# Fitting a nanobody to a TusA family sulfurtransferase

The nanobody covered a mostly helical surface on its target, a TusA family sulfurtransferase from Nitrososphaerota. There, a loop proline and a nearby phenylalanine, valine and tryptophan formed a nonpolar patch among charged side chains, many of them basic.

Target sequence: MSQEDSSIKPDKTIDMKGLLCPEPVFRTKQTIKEMNIDEILEVFADDPVAEEDIKSWINKSENELLSFNKDDKLLKFLIRKVK

Starting nanobody: QVQLVESGGGMVQPGGSLRLSCAASGFTFDKYDMSWVRRAPGKGPEWVSTIDEEGEIQSYADSVKGRFTISRDNAKNTLYLQMNSLKPEDTALYYCARIILTPYGLIPDHWGQGTQVTVSS

Computed backbone of the complex, before any changes:
């Protein structure tokens, strides 16, 4: 195991449990826009569609997904702002 | 004065295609997220699709995913909805909506009169 996400301390956390598509991905984008390069955002969500939406946006925006965990409906992302 | 004007609706057979347009004026179009919302007979409003200000995010309701494509041309202040493989259940009045992100969610703050789409054989 190279890097463990349990040692990563996020610079900001947004909790979007209970929010439905498309709100989680739009809030994730807005929050990243407000952060500094290299800062880490922790995201919680539980809409199953948010997994695809947020992963797709991270890829298109060329930001970095440090980790993704899914436990039942609970989604957790750690995202590094690269751009 | 914010104005949103939908067009491109009409009657079409199942399996057909239509392209809706929404002409925006009275605001800085490229600063706003935009949505399509539809209202079928006897039903409340149903969210269809949303696109961010830059066209980087496109999100769709499950009922239209793979068949509808939202797009925007910020140089022409125009929002589009390409609708393919239309079904009778897509019959509705389609509205273009300007969206703001608030602490309470993505909220439409302006919408147009709508354009009617009717899918029947």
């Amino acid at each position: 195991m190279s890097q463990e996400d349990s040692s990563i301390k996020p610079d900001k956390t947004i909790d979007m449990k209970g929010l439905l598509c498309p709100e989680p991905v739009f809030r994730t984008k807005q929050t990243i826009k407000e952060m500094n390069i290299d800062e880490i955002l922790e995201v919680f969500a539980d809409d199953p569609v948010a997994e695809e939406d947020i992963k797709s946006w991270i890829n298109k925006s060329e930001n970095e997904l440090l980790s993704f965990n899914k436990d039942d409906k609970l989604l957790k992302f750690l995202i590094r702002k690269v751009k | 004065q914010v104005q949103l004007v939908e067009s491109g609706g009409g009657m079409v057979q199942p399996g057909g295609s239509l392209r809706l347009s929404c002409a925006a004026s009275g605001f800085t179009f490229d600063k706003y997220d935009m949505s399509w919302v539809r209202r079928a007979p006897g039903k409340g409003p149903e969210w269809v699709s949303t696109i961010d200000e830059e066209g980087e995010i496109q999100s769709y309701a499950d009922s239209v995913k793979g068949r509808f494509t939202i797009s925007r041309d910020n140089a022409k202040n125009t929002l589009y909805l390409q609708m393919n493989s239309l079904k009778p259940e897509d019959t509705a009045l389609y509205y273009c909506a300007r969206i703001i992100l608030t602490p309470y969610g993505l909220i439409p703050d302006h919408w147009g009169q709508g354009t009617q789409v009717t899918v029947s054989s």

Numbering runs sequentially along each chain and follows no antibody scheme. The binder's CDR2 loop reached from target Pro22 and Phe26 to Lys29, Lys33, Trp57 and Lys60. CDR3 met target Pro22, Phe26, Arg27 and Gln30, while CDR1 touched Phe26.

All structures and outcomes here were predicted by computation, and none was measured. Each trial altered the incumbent, the best design so far, and its changes were kept only if they improved on it.

## 1. Positions 33 and 50

Once aspartate 33 was changed to serine and threonine 50 to isoleucine, the predicted interaction was greatly strengthened. In CDR1, Asp33 had rested against target Phe26, which serine only grazed. In CDR2, Ile50 kept threonine's contact with Phe26 and also reached target Pro22. Removing a charge beside an aromatic ring and adding hydrocarbon could both have helped, but their effects were not separated. This variant became the incumbent.

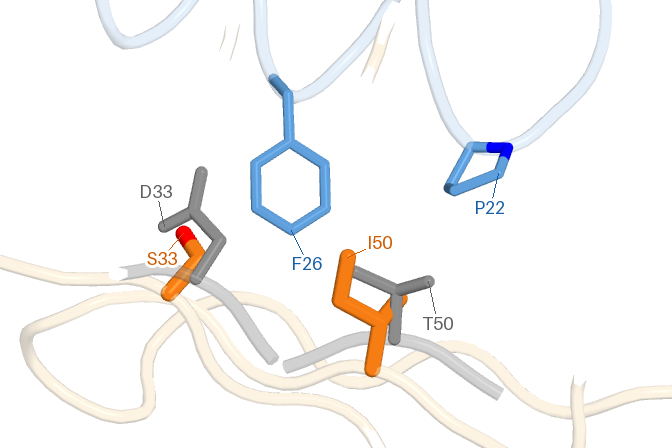
Aspartate 33 to serine and threonine 50 to isoleucine, with old side chains gray, new ones orange, and target Pro22 and Phe26 blue. Each close-up shows one of several predicted models, with close polar atoms joined by dashes; the description keeps to bonds found in a majority of the models.

## 2. Position 59

The serine 59 to arginine variant was predicted to bind far less avidly than the incumbent. This CDR2 residue still touched target Pro22, and it gained contact with target Cys21 and a salt bridge to target Asp53. However, binder Ile50 lost Pro22, and binder Pro103 lost its backbone hydrogen bond to target Arg27. Accommodating the long arginine may have shifted the interface.

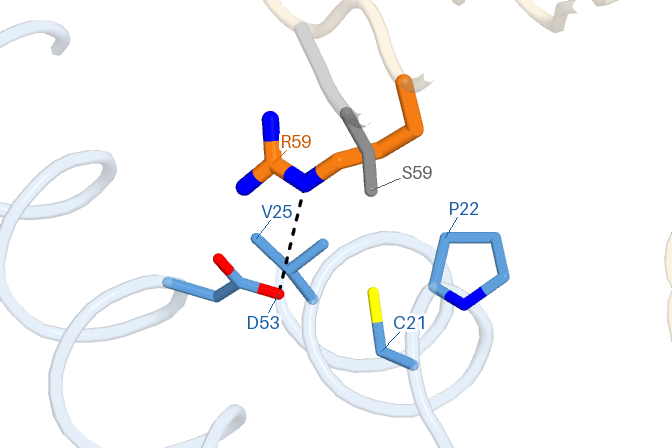
Serine 59 to arginine, with target Cys21, Pro22, Val25 and Asp53.

## 3. Position 52

With aspartate 52 changed to lysine, the binder was a far weaker predicted hit. In CDR2, Asp52 had lain against target Phe26 and paired with target Lys29. The variant could not be placed reliably, plausibly in part because one positive charge would now face another.

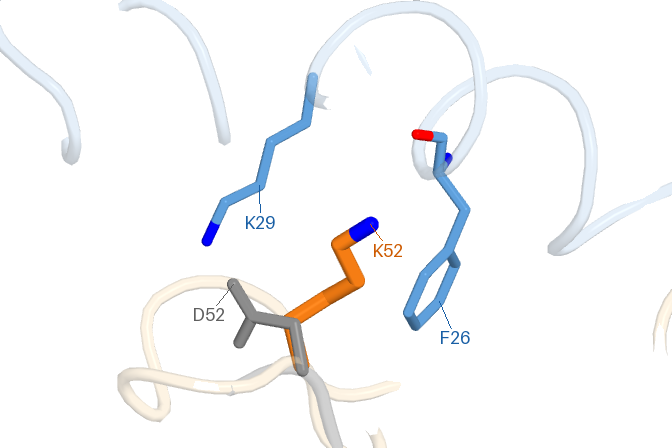
Aspartate 52 to lysine, laid onto the incumbent's pose, with target Phe26 and Lys29.

## 4. Positions 50 and 59

Changing isoleucine 50 to valine and serine 59 to asparagine undermined the modelled interaction. Val50 still touched target Pro22 and Phe26, while Asn59 kept Pro22 and added a hydrogen bond to target Asp53. The smaller valine may have packed less snugly, but the contacts did not explain the decline.

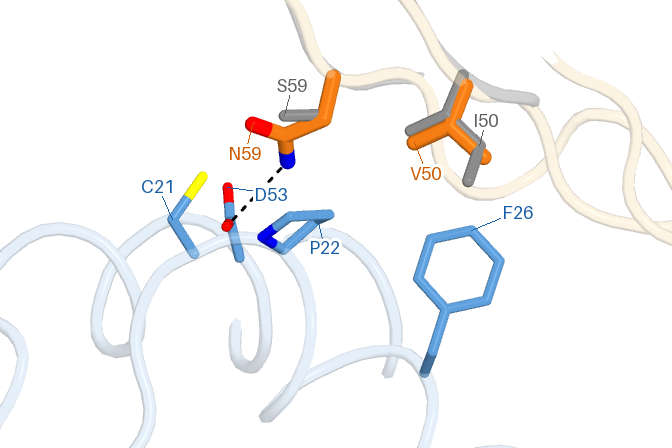
Isoleucine 50 to valine and serine 59 to asparagine, with target Cys21, Pro22, Phe26 and Asp53.

## 5. Position 106

The leucine 106 to tyrosine variant was expected to bind much less avidly. Leu106, in CDR3, had nestled against target Pro22 and Phe26, and no dependable arrangement emerged with tyrosine. A larger, rigid ring with a polar tip probably fitted this nonpolar spot poorly.

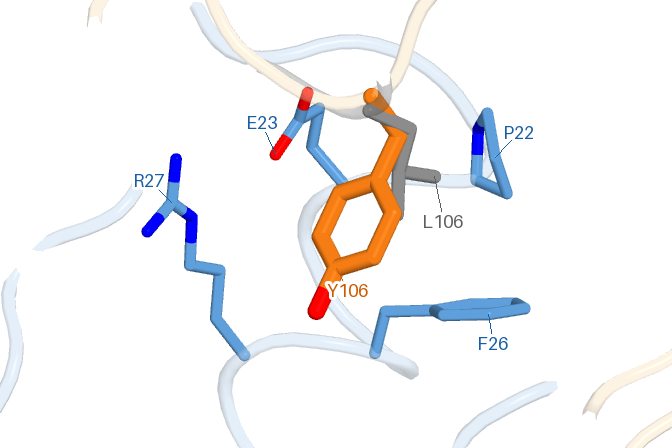
Leucine 106 to tyrosine, with target Pro22, Glu23, Phe26 and Arg27.

## 6. Positions 57 and 106

Isoleucine 57 to methionine, together with leucine 106 to phenylalanine, gave a much weaker computed hit. Ile57 in CDR2 had contacted target Val25, Phe26, Lys29 and Trp57, and binder Leu106 had shared Phe26. The complex became uncertain although both replacements were hydrophobic, suggesting that shape mattered at one or both positions.

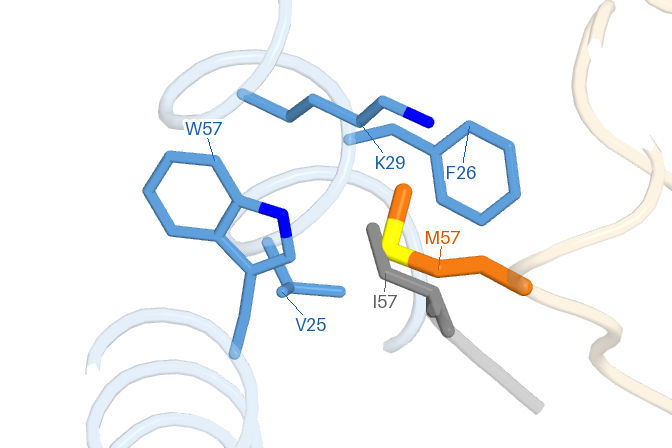
Isoleucine 57 to methionine, with target Val25, Phe26, Lys29 and Trp57.

## 7. Position 101

Once leucine 101 was changed to asparagine, the predicted interaction was severely undermined. This CDR3 leucine had lain along target Arg27 and Gln30, whereas asparagine held no lasting contact. Long polar side chains have hydrocarbon stems, which leucine probably covered better than a short amide could.

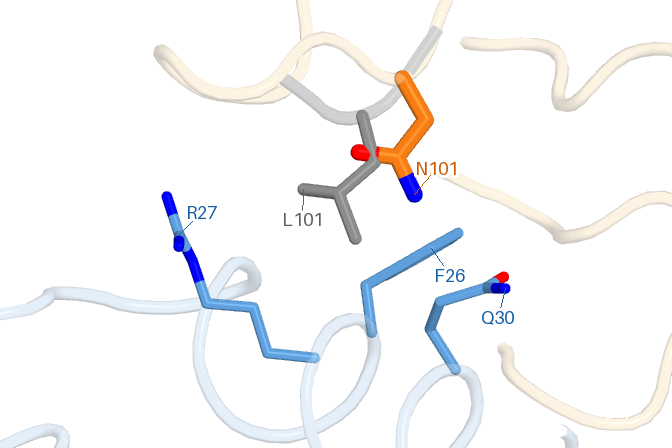
Leucine 101 to asparagine, with target Phe26, Arg27 and Gln30.

## 8. Position 52

The aspartate 52 to glutamate variant was predicted to bind far less avidly. Glutamate retained the contact with target Phe26 and the salt bridge to Lys29. Yet binder Ile50 lost target Pro22, and binder Glu56 no longer rested on target Trp57 and Ser61. With the charge unchanged, the extra methylene apparently disturbed the neighboring fit.

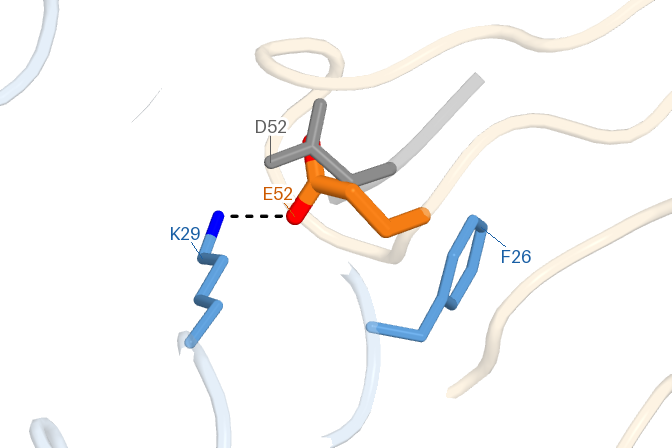
Aspartate 52 to glutamate, with target Phe26 and Lys29.

## 9. Position 33

With serine 33 changed to tryptophan, the binder was a far weaker modelled hit. Serine had only brushed target Phe26, and the variant had no trustworthy placement. There was probably too little room for an indole ring.

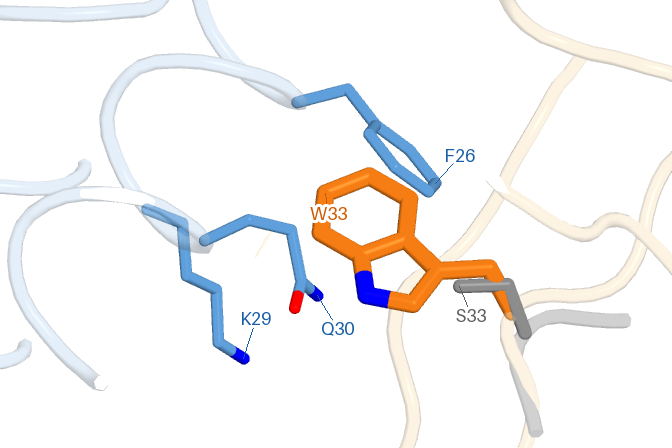
Serine 33 to tryptophan, with target Phe26, Lys29 and Gln30.

## 10. Position 54

Changing glutamate 54 to phenylalanine left the predicted interaction about as strong as the incumbent's. This CDR2 residue gave up its salt bridge to target Lys29, and the ring found no stable partner. Binder Glu53 and Glu56 also lost salt bridges, while binder Ser33, Trp47 and Ser59 gained contacts. Either those bridges contributed little or the gains offset them. The change was not kept.

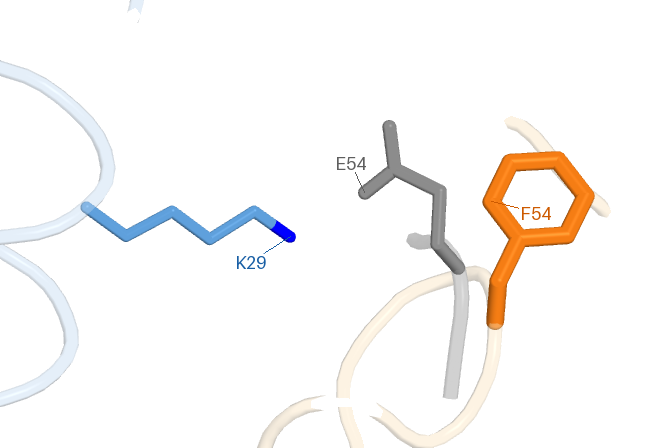
Glutamate 54 to phenylalanine, with target Lys29.

## 11. Position 50

The isoleucine 50 to tryptophan variant was expected to bind much less avidly. Isoleucine had fitted against target Pro22 and Phe26, but tryptophan yielded no reliable complex. Its bulk may have held the two surfaces apart.

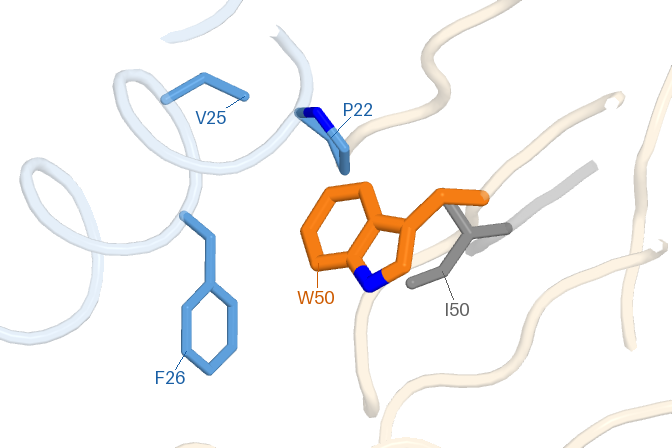
Isoleucine 50 to tryptophan, with target Pro22, Val25 and Phe26.

## 12. Position 101

Leucine 101 to aspartate gave a weaker predicted hit. Like asparagine, aspartate lost the contacts with target Arg27 and Gln30, and it formed no steady salt bridge with that arginine. Both results pointed to a need for nonpolar packing, though the contacts left unclear why aspartate cost less.

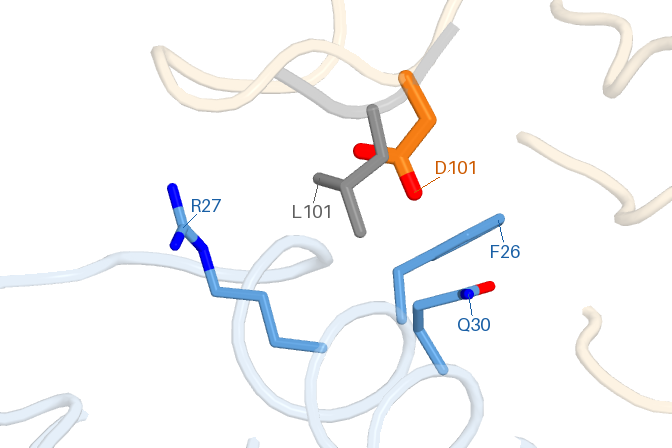
Leucine 101 to aspartate, with target Phe26, Arg27 and Gln30.

## 13. Positions 33 and 52

Once serine 33 was changed to asparagine and aspartate 52 to isoleucine, the computed interaction was greatly weakened. No convincing placement remained. Isoleucine could not replace the salt bridge to target Lys29, and asparagine added polar bulk near target Phe26, so either could have been responsible.

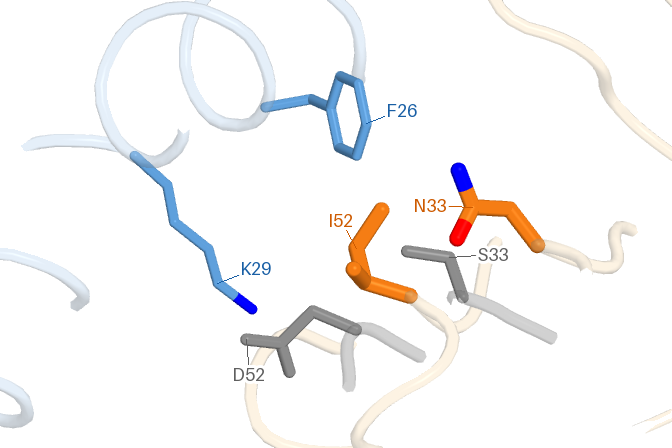
Serine 33 to asparagine and aspartate 52 to isoleucine, with target Phe26 and Lys29.

## 14. Positions 52 and 106

The variant combining aspartate 52 to methionine with leucine 106 to arginine was predicted to bind far less avidly. Its position on the target was unresolved. The pair removed an acidic partner of target Lys29 and put a charge where leucine had covered target Pro22 and Phe26, both plausible liabilities.

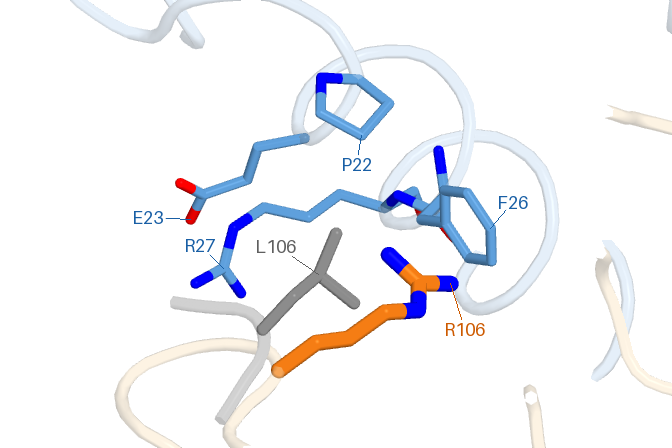
Leucine 106 to arginine, laid onto the incumbent's pose, with target Pro22, Glu23, Phe26 and Arg27.

## 15. Position 58

With glutamine 58 changed to proline, the binder was a much weaker computed hit. Gln58 in CDR2 had hydrogen-bonded to target Lys60, whereas proline made no persistent contact. Proline also restricts the backbone, which might explain why nearby binder Glu56 lost its packing against target Trp57 and Ser61.

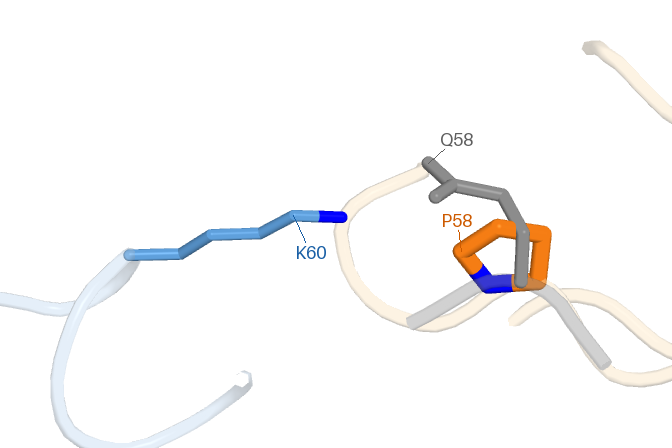
Glutamine 58 to proline, with target Lys60.

## 16. Positions 50 and 57

Changing isoleucine 50 to threonine and isoleucine 57 to phenylalanine sharply undermined the modelled interaction. Both isoleucines had touched target Phe26, and the variant could not be positioned with confidence. Reduced nonpolar contact at position 50, crowding at 57, or both could have been the cause.

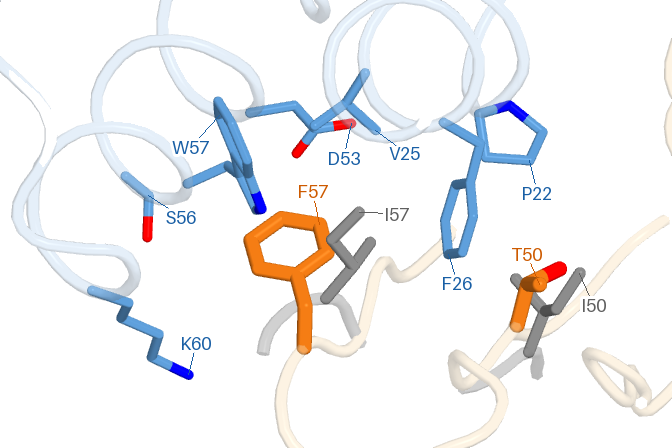
Isoleucine 50 to threonine and isoleucine 57 to phenylalanine, with target residues including Pro22, Val25, Phe26 and Trp57.

## 17. Positions 50 and 53

The variant combining isoleucine 50 to tyrosine with glutamate 53 to lysine was expected to bind far less avidly. It gave no well-defined complex. Tyrosine may have crowded target Pro22 and Phe26, as suspected for tryptophan, but lysine also reversed a CDR2 charge that had paired with target Lys33.

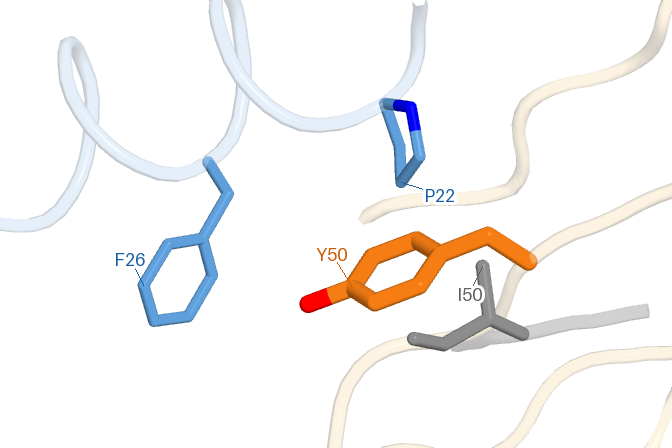
Isoleucine 50 to tyrosine, with target Pro22 and Phe26.

## 18. Position 55

Glycine 55 to valine gave a stronger predicted hit, which became the incumbent. This CDR2 glycine had made no consistent contact, and valine only skimmed target Lys60. Elsewhere, binder Ser33 settled against target Phe26, binder Trp47 regained target Cys21, and binder Ser59 traded target Pro22 for a hydrogen bond to Asp53. The same gains had appeared in variants that did not improve, so the contacts alone offered no explanation. Valine may have helped by restraining the loop.

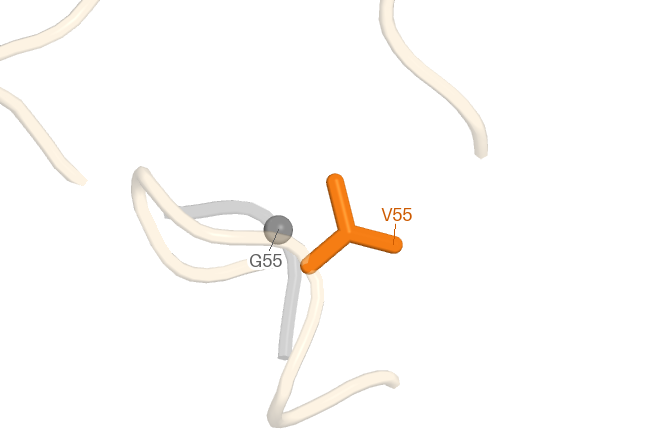
Glycine 55 to valine, with no target residue close enough to be drawn.

## What the target wants from a binder

The best design overall carried aspartate 33 to serine, threonine 50 to isoleucine and glycine 55 to valine. Its interface was confidently modelled, and it was predicted to bind far better than the starting nanobody.

Final nanobody: QVQLVESGGGMVQPGGSLRLSCAASGFTFDKYSMSWVRRAPGKGPEWVSIIDEEVEIQSYADSVKGRFTISRDNAKNTLYLQMNSLKPEDTALYYCARIILTPYGLIPDHWGQGTQVTVSS

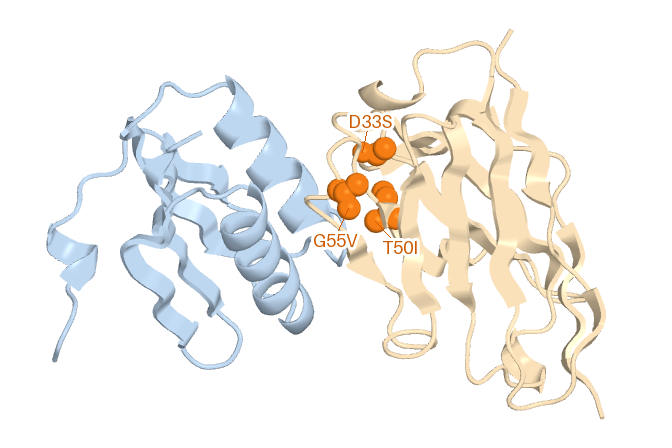
The final complex, with the target pale blue, the binder pale orange and side chains that differ from the start as orange spheres.

The predictions favored medium-sized aliphatic side chains around target Pro22 and Phe26, supplied by binder Ile50, Ile57, Leu101 and Leu106, with a small serine at position 33 and valine at 55. Among the binder's polar residues, Asp52 appeared to need both its charge and its short reach opposite target Lys29, whereas Glu54 was replaceable. The favored design also kept hydrogen bonds from binder Gln58 to target Lys60 and from the CDR3 backbone to target Arg27.

The predictions disfavored large aromatic rings at binder positions 33, 50 and 106, short polar residues at 101, proline at 58 and arginine at 59. Overall, they favored a close fit around the nonpolar patch over additional salt bridges or hydrogen bonds.